Designing a minibinder for general stress protein CsbD

The target is general stress protein CsbD from Hyphomicrobiaceae: MTDNAQAQKNTQTNTASPSGMRGEIEQKWGKFSHQEIRALKDNADLVSQVQSKYSLDHEEAKREVDAFANGRQL

The starting minibinder is: SIMALLRALVSVYLEAVRNRESEEVLERRVAPVVRRFARGRGVSPEKIDALIPNLVYRMRARPDASPEKMRALFRKQAEKVFN

Predicted starting complex, target first:
């Protein structure tokens, strides 16, 4: 049984640390705050944020995010 | 000289790989190296602040790279800021 609805919506309003894919983002990219991780809308938003936070070009950031996501979507 | 900067960055990288250091630790070690090199060169603080996390990211992204490859990567990024 999955808690998918809770992971998608309630995580954005919850004060607890991120879990699942968002928890992995926190572990991999240390420059995100919990608020910023909660506010991520989709994978394209993650690419844009990684690009900005680490001064990567878009292709580099996209490759990094695509590899990290491994087919998963925020 | 830029060669001195690159030598210091490679040293930080090699130690970080050996000790499996966190992003936060690496940023604390890279920042003074870059800022010391930037002193007196008239480079905007914003460019220095952007360079530091970029270098740290590249160090962590390639834990198995040769020192020569890492020096070339660091040179490429440093030249965008200091040239």
């Amino acid at each position: 049984m999955t808690d998918n609805a809770q992971a998608q919506k309630n995580t954005q309003t919850n004060t607890a640390s991120p879990s699942g894919m968002r928890g992995e983002i926190e572990q991999k990219w240390g420059k995100f705050s919990h608020q910023e991780i909660r506010a991520l809308k989709d994978n394209a938003d993650l690419v844009s944020q990684v690009q900005s936070k680490y001064s990567l070009d878009h292709e580099e950031a996209k490759r990094e995010v695509d590899a990290f996501a491994n087919g998963r979507q925020l | 000289s830029i060669m001195a900067l690159l030598r210091a960055l490679v040293s930080v990288y090699l130690e970080a790989v050996r000790n499996r250091e966190s992003e936060e630790v690496l940023e604390r070690r890279v920042a003074p190296v870059v800022r010391r090199f930037a002193r007196g060169r008239g480079v905007s603080p914003e460019k220095i602040d952007a360079l530091i996390p970029n270098l740290v990211y590249r160090m962590r992204a390639r834990p198995d790279a040769s020192p020569e490859k890492m020096r070339a990567l660091f040179r490429k990024q440093a030249e965008k800021v200091f040239n």

Every structure and binding effect here is computed, so however believable it seems, it is a prediction and not a measurement.

1. Q: What does E23R+Y57D+R60H do to the starting binder?
A: It is predicted to bind far more weakly. Binder Glu23 originally hydrogen-bonds to the target's Gly30 backbone and Tyr54. Binder Tyr57 rests against target Trp29, Tyr54, Leu56 and Glu64, hydrogen-bonding to the last, while Arg60 only grazes target Lys28. The mutant has no reliable placement, plausibly because Arg cannot accept Glu's hydrogen bonds and Asp replaces a ring with negative charge near Glu64. The start remains the working design.

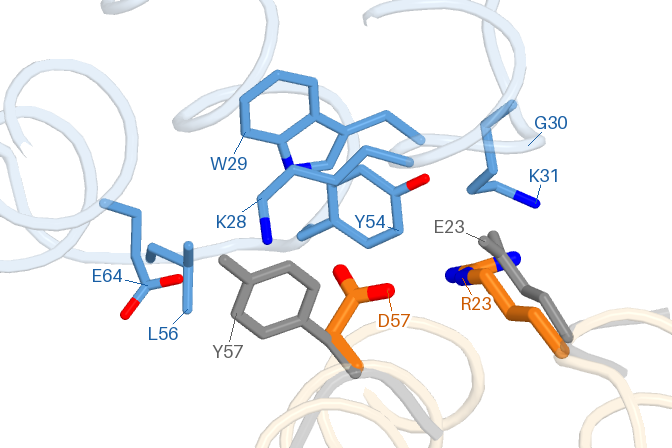
E23R and Y57D, overlaid on the earlier pose near target Gly30, Tyr54 and Glu64, with old side chains gray, new ones orange and target residues blue. Dashes in these pictures mark polar contacts in a single prediction; some don't hold up in repeat predictions, and the text doesn't count them.

2. Q: How does E23A+R39K+P53D fare?
A: The calculation strongly disfavors it, and finds no convincing complex. Ala23 lacks the carboxylate that engages target Gly30 and Tyr54, and Asp53 replaces a helix 3 proline lying against target Lys31. Either seems a likelier cause than the mild swap at loop residue Arg39, which has no lasting contact.

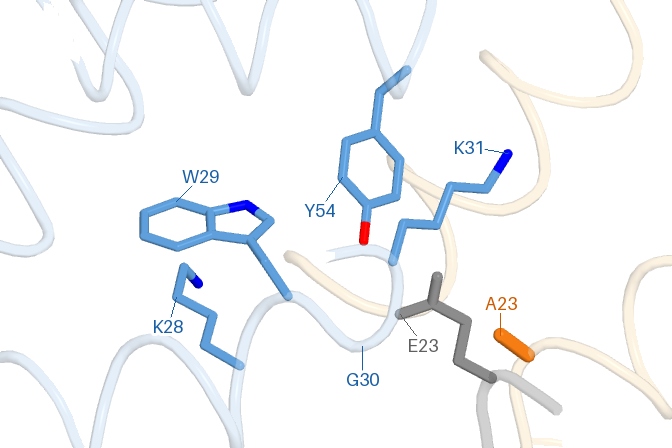
E23A beside target Gly30 and Tyr54.

3. Q: What about E23K+E27S+R60Q?
A: Much weaker binding is predicted, with no trustworthy pose. Glu27, a turn along helix 2 from Glu23, forms a salt bridge with target Lys31. Ser cannot supply that charge, and Lys23 brings a positive one nearby, which probably matters more than the marginal contact at position 60.

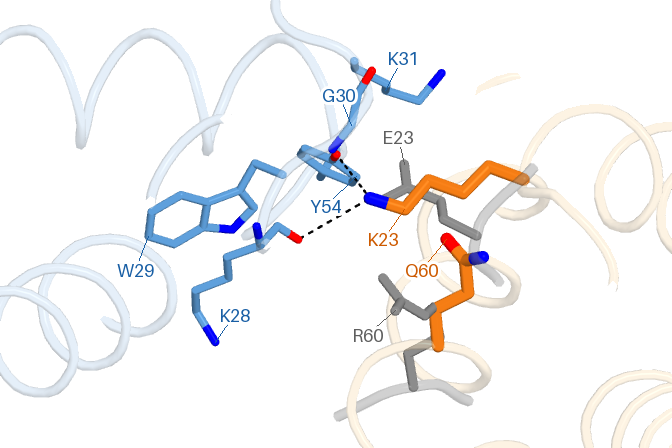
E23K and R60Q with target Lys28, Gly30, Lys31 and Tyr54.

4. Q: What follows from A50P+N54F+R58V, all in helix 3?
A: This mutant is disfavored by the calculation, and its placement is uncertain. Phe cannot reproduce the hydrogen bonds from Asn54 to the backbone of target Tyr54 and Ser55, nor Val the salt bridge from Arg58 to target Glu60. Proline may also disturb the helix where Ala50 brushes target Ser55.

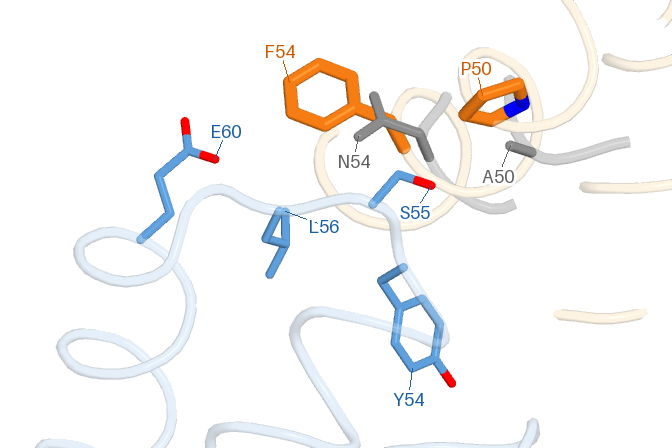
N54F and A50P near target Tyr54, Ser55 and Glu60.

5. Q: And A50Q+P53Y?
A: It is predicted to bind more weakly. Compact residues beside target Ser55 and Lys31 give way to larger ones, and no clear binding arrangement emerges. Crowding is possible, but the contacts do not establish it.

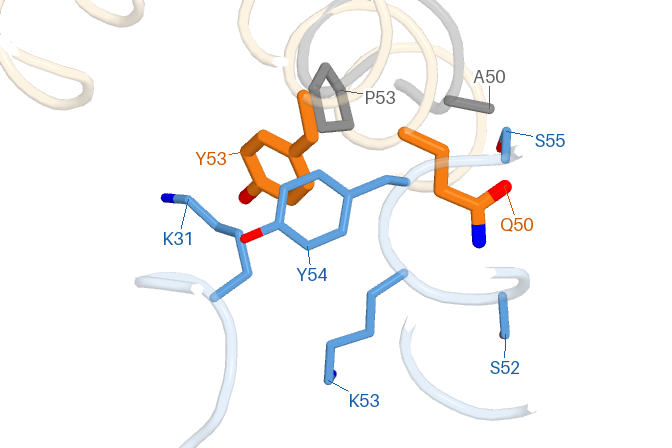
P53Y and A50Q near target Lys31 and Ser55.

6. Q: How does helix 2 take E23K+E27L?
A: The calculation disfavors this heavily and cannot place the binder with confidence. Neither Lys nor Leu can accept the hydrogen bonds from target Gly30 and Tyr54 or pair with target Lys31. With no swaps elsewhere, this points to the importance of the glutamate pair, without separating its members.

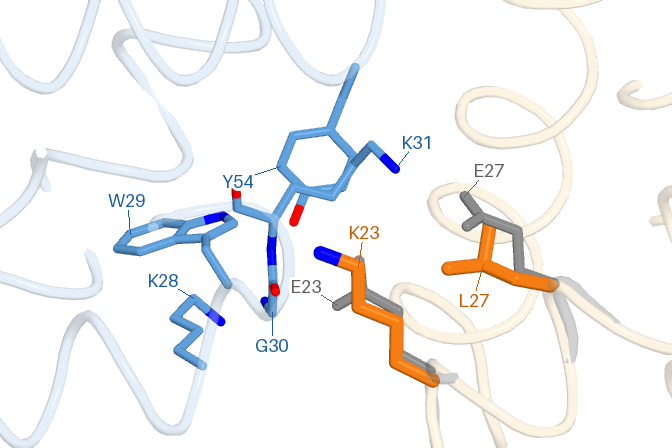
E23K and E27L, overlaid on the earlier pose by target Gly30, Lys31 and Tyr54.

7. Q: What happens with N54L+Y57P+R58Q?
A: Predicted binding is far weaker, and the pose is unresolved. Leu54 has no amide for the target backbone, and Gln58 has no charge for target Glu60. Pro57 removes the ring that covers target Trp29, Tyr54 and Leu56, and may kink helix 3 too.

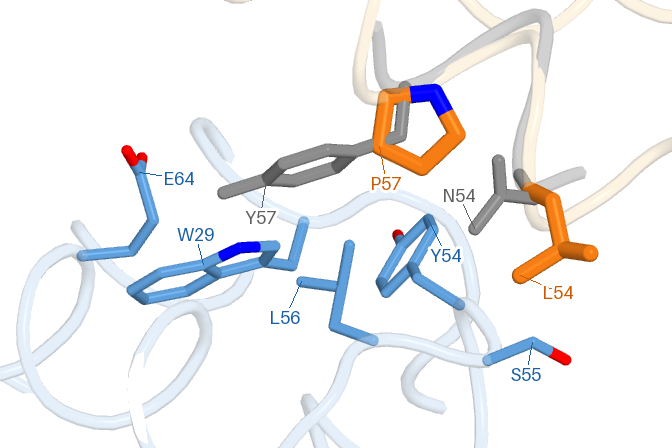
Y57P and N54L, overlaid on the earlier pose by target Trp29, Tyr54, Ser55 and Leu56.

8. Q: Where does E23A+E27K+Y57W leave the binder?
A: It is strongly disfavored, with no dependable complex. Trp57 stays aromatic but lacks the hydroxyl that reaches target Glu64. Meanwhile Ala23 gives up its hydrogen bonds and Lys27 would face target Lys31, so tryptophan itself cannot be judged.

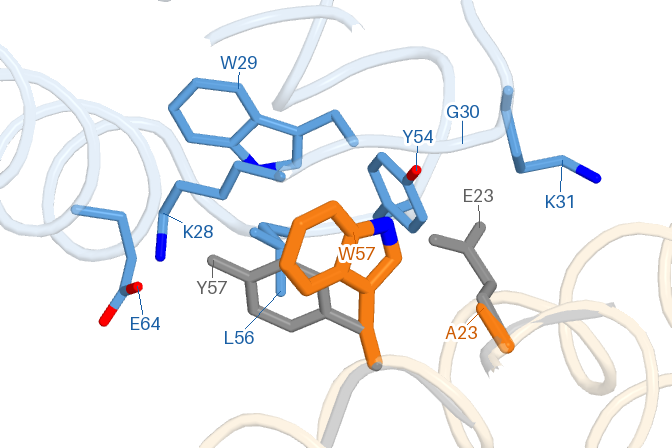
Y57W and E23A, overlaid on the earlier pose by target Trp29, Gly30, Tyr54 and Glu64.

9. Q: What is the effect of P32A+P53D+R58E?
A: The mutant is expected to bind much more weakly and has no settled pose. Glu58 would turn attraction to target Glu60 into repulsion, while Asp53 removes the proline against target Lys31. Pro32, in helix 2, has no stable target contact to lose.

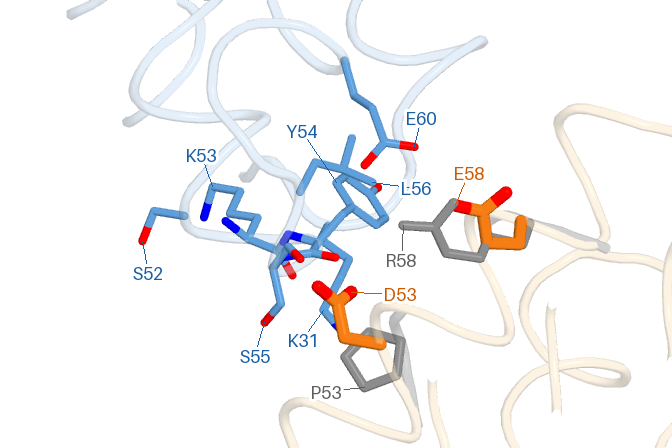
P53D and R58E, overlaid on the earlier pose by target Lys31 and Glu60.

10. Q: How about A50Y+P53A?
A: The calculation disfavors it and leaves the docking uncertain. Tyr adds bulk beside target Ser55, and Ala offers target Lys31 less surface than proline. Position 53 shrinks here and grows in mutant 5, so proline's particular shape may matter, though both mutants also enlarge position 50.

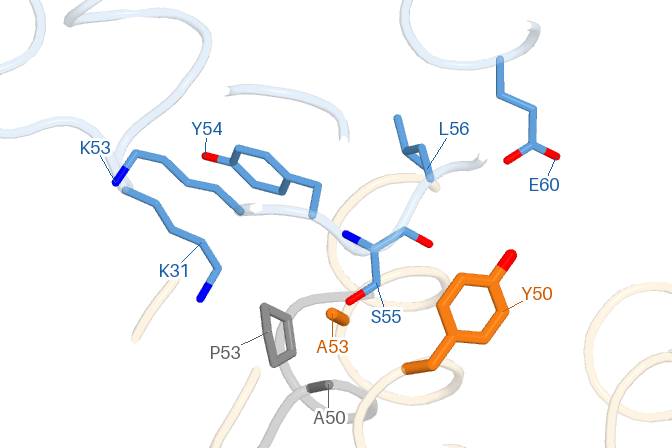
P53A and A50Y near target Lys31 and Ser55.

11. Q: What comes of P53D+L55I?
A: Far weaker binding is predicted, again without a credible pose. Leu55 makes no persistent target contact and Ile is similar, so Asp53 is the likelier cause. An acid near target Lys31 sounds attractive, but may be a poor substitute for proline's rigid, nonpolar ring.

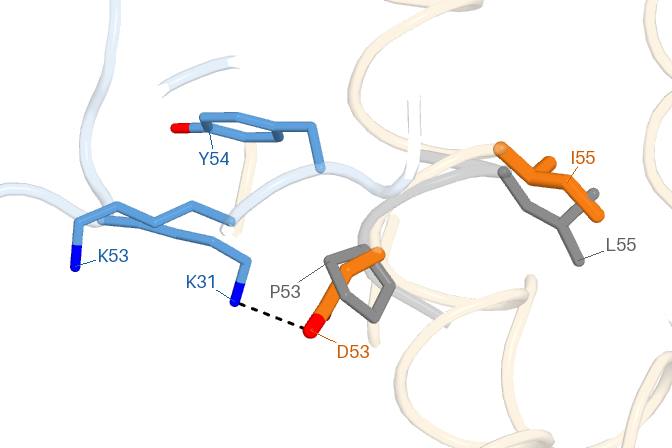
P53D and L55I with target Lys31, Lys53 and Tyr54.

12. Q: What does the calculation make of E27W+Y57I?
A: It disfavors the pair by a wide margin and yields no reliable complex. Trp27 cannot form a salt bridge with target Lys31. Ile57 is hydrophobic, but has neither a flat ring for the patch around target Trp29 nor a hydroxyl for Glu64, so greasiness alone seems insufficient.

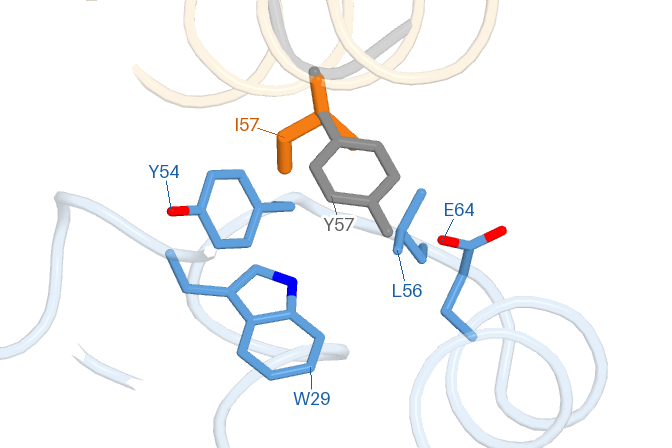
Y57I, overlaid on the earlier pose by target Trp29, Tyr54, Leu56 and Glu64.

13. Q: And Y57T+R60K?
A: This is predicted to bind far more weakly, with its placement in doubt. Lys60 preserves the charge of a residue that scarcely meets target Lys28, so suspicion falls on Thr57. It keeps a hydroxyl, but is probably too short to reach target Glu64 or cover the neighboring hydrophobic patch.

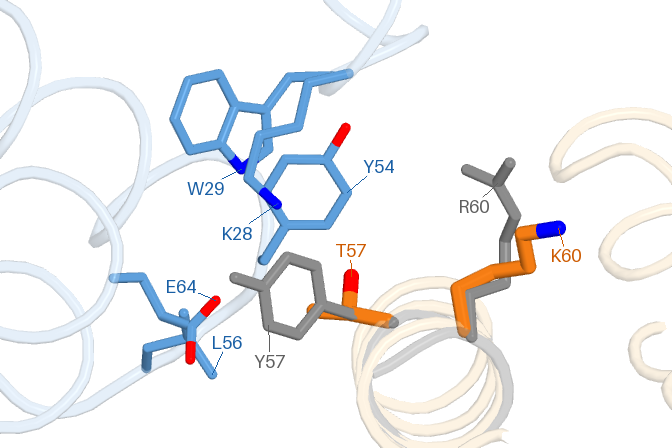
Y57T and R60K, overlaid on the earlier pose by target Lys28, Trp29 and Glu64.

14. Q: How does A16S+E21P+R58K fare?
A: It is predicted to bind more tightly, and becomes the working design. Lys58 keeps the salt bridge to target Glu60, and binder Tyr57 gains a hydrogen bond to target Trp29. Positions 16, in helix 1, and 21, in a loop, have no regular target contact before or after. Proline might stiffen that loop, but no single swap can be credited.

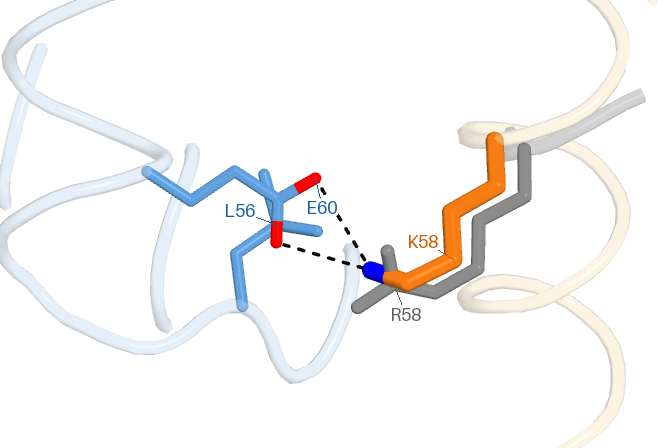
R58K beside target Leu56 and Glu60.

15. Q: What does A4V+R71A do to this working design?
A: The calculation favors it, so both swaps are carried forward. These positions, in helices 1 and 4, lack sustained target contact with either the old or the new side chains. The contacts do not explain the gain.

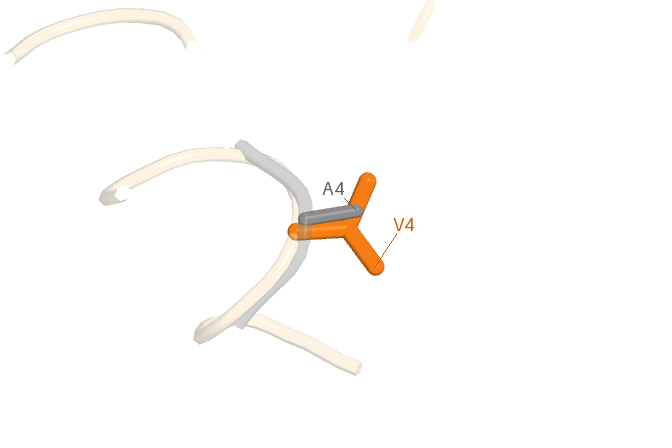
A4V, with no target residue close enough to be drawn.

16. Q: What about adding V56A+L73I+F74L?
A: Much tighter binding is predicted, making this the working design. None of these residues, in helices 3 and 4, holds a contact with the target before or after. Elsewhere, however, binder Lys80 gains a salt bridge to target Asp57, while binder Arg62 comes near the like-charged target Arg63. Repacking within the binder may shift how its helices meet the target.

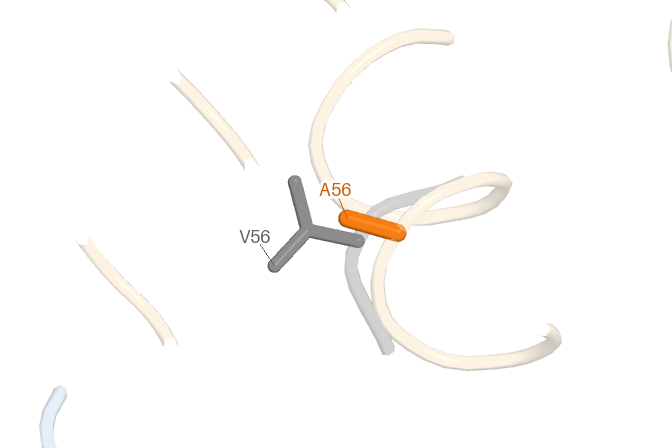
V56A, with no target residue near enough to be shown.

17. Q: What happens on introducing V4F+E27K+R39K?
A: The mutant is strongly disfavored and has no convincing pose, so the working design stands. Val4 and Arg39 make no steady target contact, whereas Lys27 replaces the partner of target Lys31 with a like charge. That reversal is the likeliest cause, although bulky Phe4 could also upset the fold.

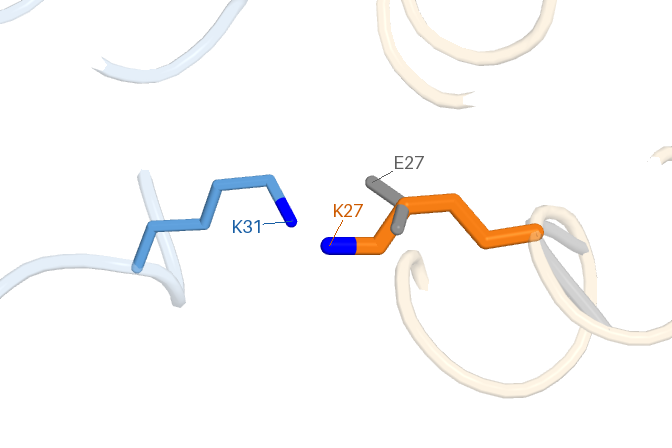
E27K, overlaid on the earlier pose beside target Lys31.

18. Q: How does P53D+K58N+L74F compare?
A: Its predicted binding is far weaker, and no firm pose emerges. Neutral Asn58 cannot keep the salt bridge to target Glu60. Asp53 replaces a proline that now only skims target Lys31 and Tyr54, and Phe74, away from the interface, undoes part of mutant 16. Their shares cannot be separated.

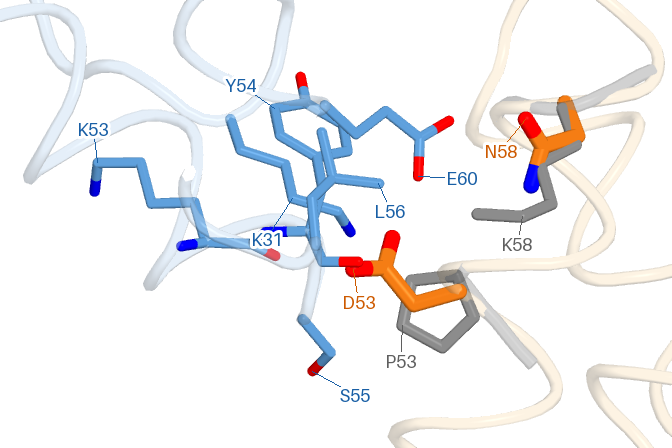
P53D and K58N, overlaid on the earlier pose by target Lys31, Tyr54 and Glu60.

19. Q: What is the outcome of E23I+A50P+N54I?
A: The calculation disfavors it sharply and cannot dock it reliably. Isoleucine can replace neither the hydrogen bonds from Glu23 to target Gly30 and Tyr54 nor the one from Asn54 to the target's Ser55 backbone. Pro50, beside that serine, may also strain helix 3.

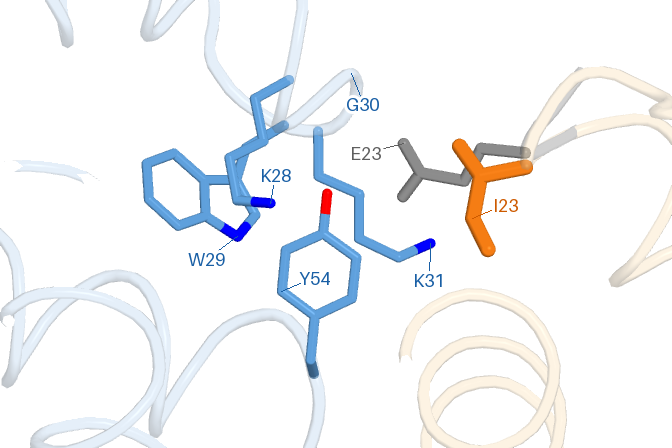
E23I, overlaid on the earlier pose by target Gly30 and Tyr54.

The best design overall is mutant 16, which carries A4V+A16S+E21P+V56A+R58K+R71A+L73I+F74L and is predicted to bind far more tightly than the start, with a confidently modelled interface: SIMVLLRALVSVYLESVRNRPSEEVLERRVAPVVRRFARGRGVSPEKIDALIPNLAYKMRARPDASPEKMAAILRKQAEKVFN

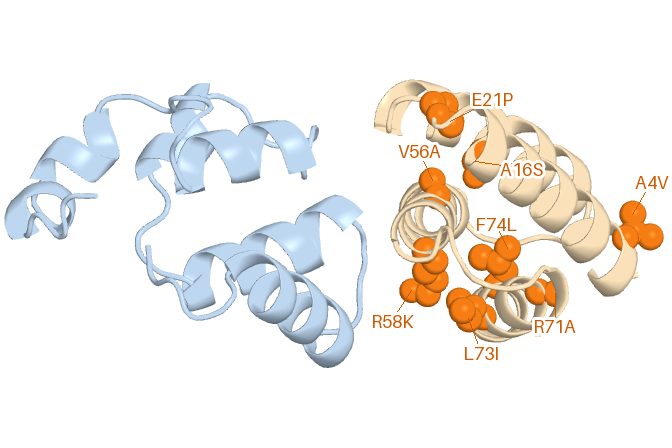
The final complex, with the target pale blue, the binder pale orange and side chains that differ from the start as orange spheres.

What does this target want? The predictions favor tyrosine at binder position 57, with its ring against target Trp29, Tyr54, Leu56 and Glu64 and hydrogen bonds to Trp29 and Glu64. They favor glutamate at 23 for target Gly30 and Tyr54, glutamate at 27 for Lys31, asparagine at 54 for the Ser55 backbone, and a positive side chain at 58 for Glu60. In the final model, binder Lys80 also pairs with target Asp57, and binder Arg62 with Glu64 despite the nearby Arg63.

The predictions argue against reversing the charges at 23, 27 and 58, replacing Tyr57 or Pro53, making position 54 hydrophobic, or putting bulk or proline at 50. Since the swaps always come in groups, these individual preferences are inferences. The favored mutants all preserve the interface chemistry and mostly alter residues outside it.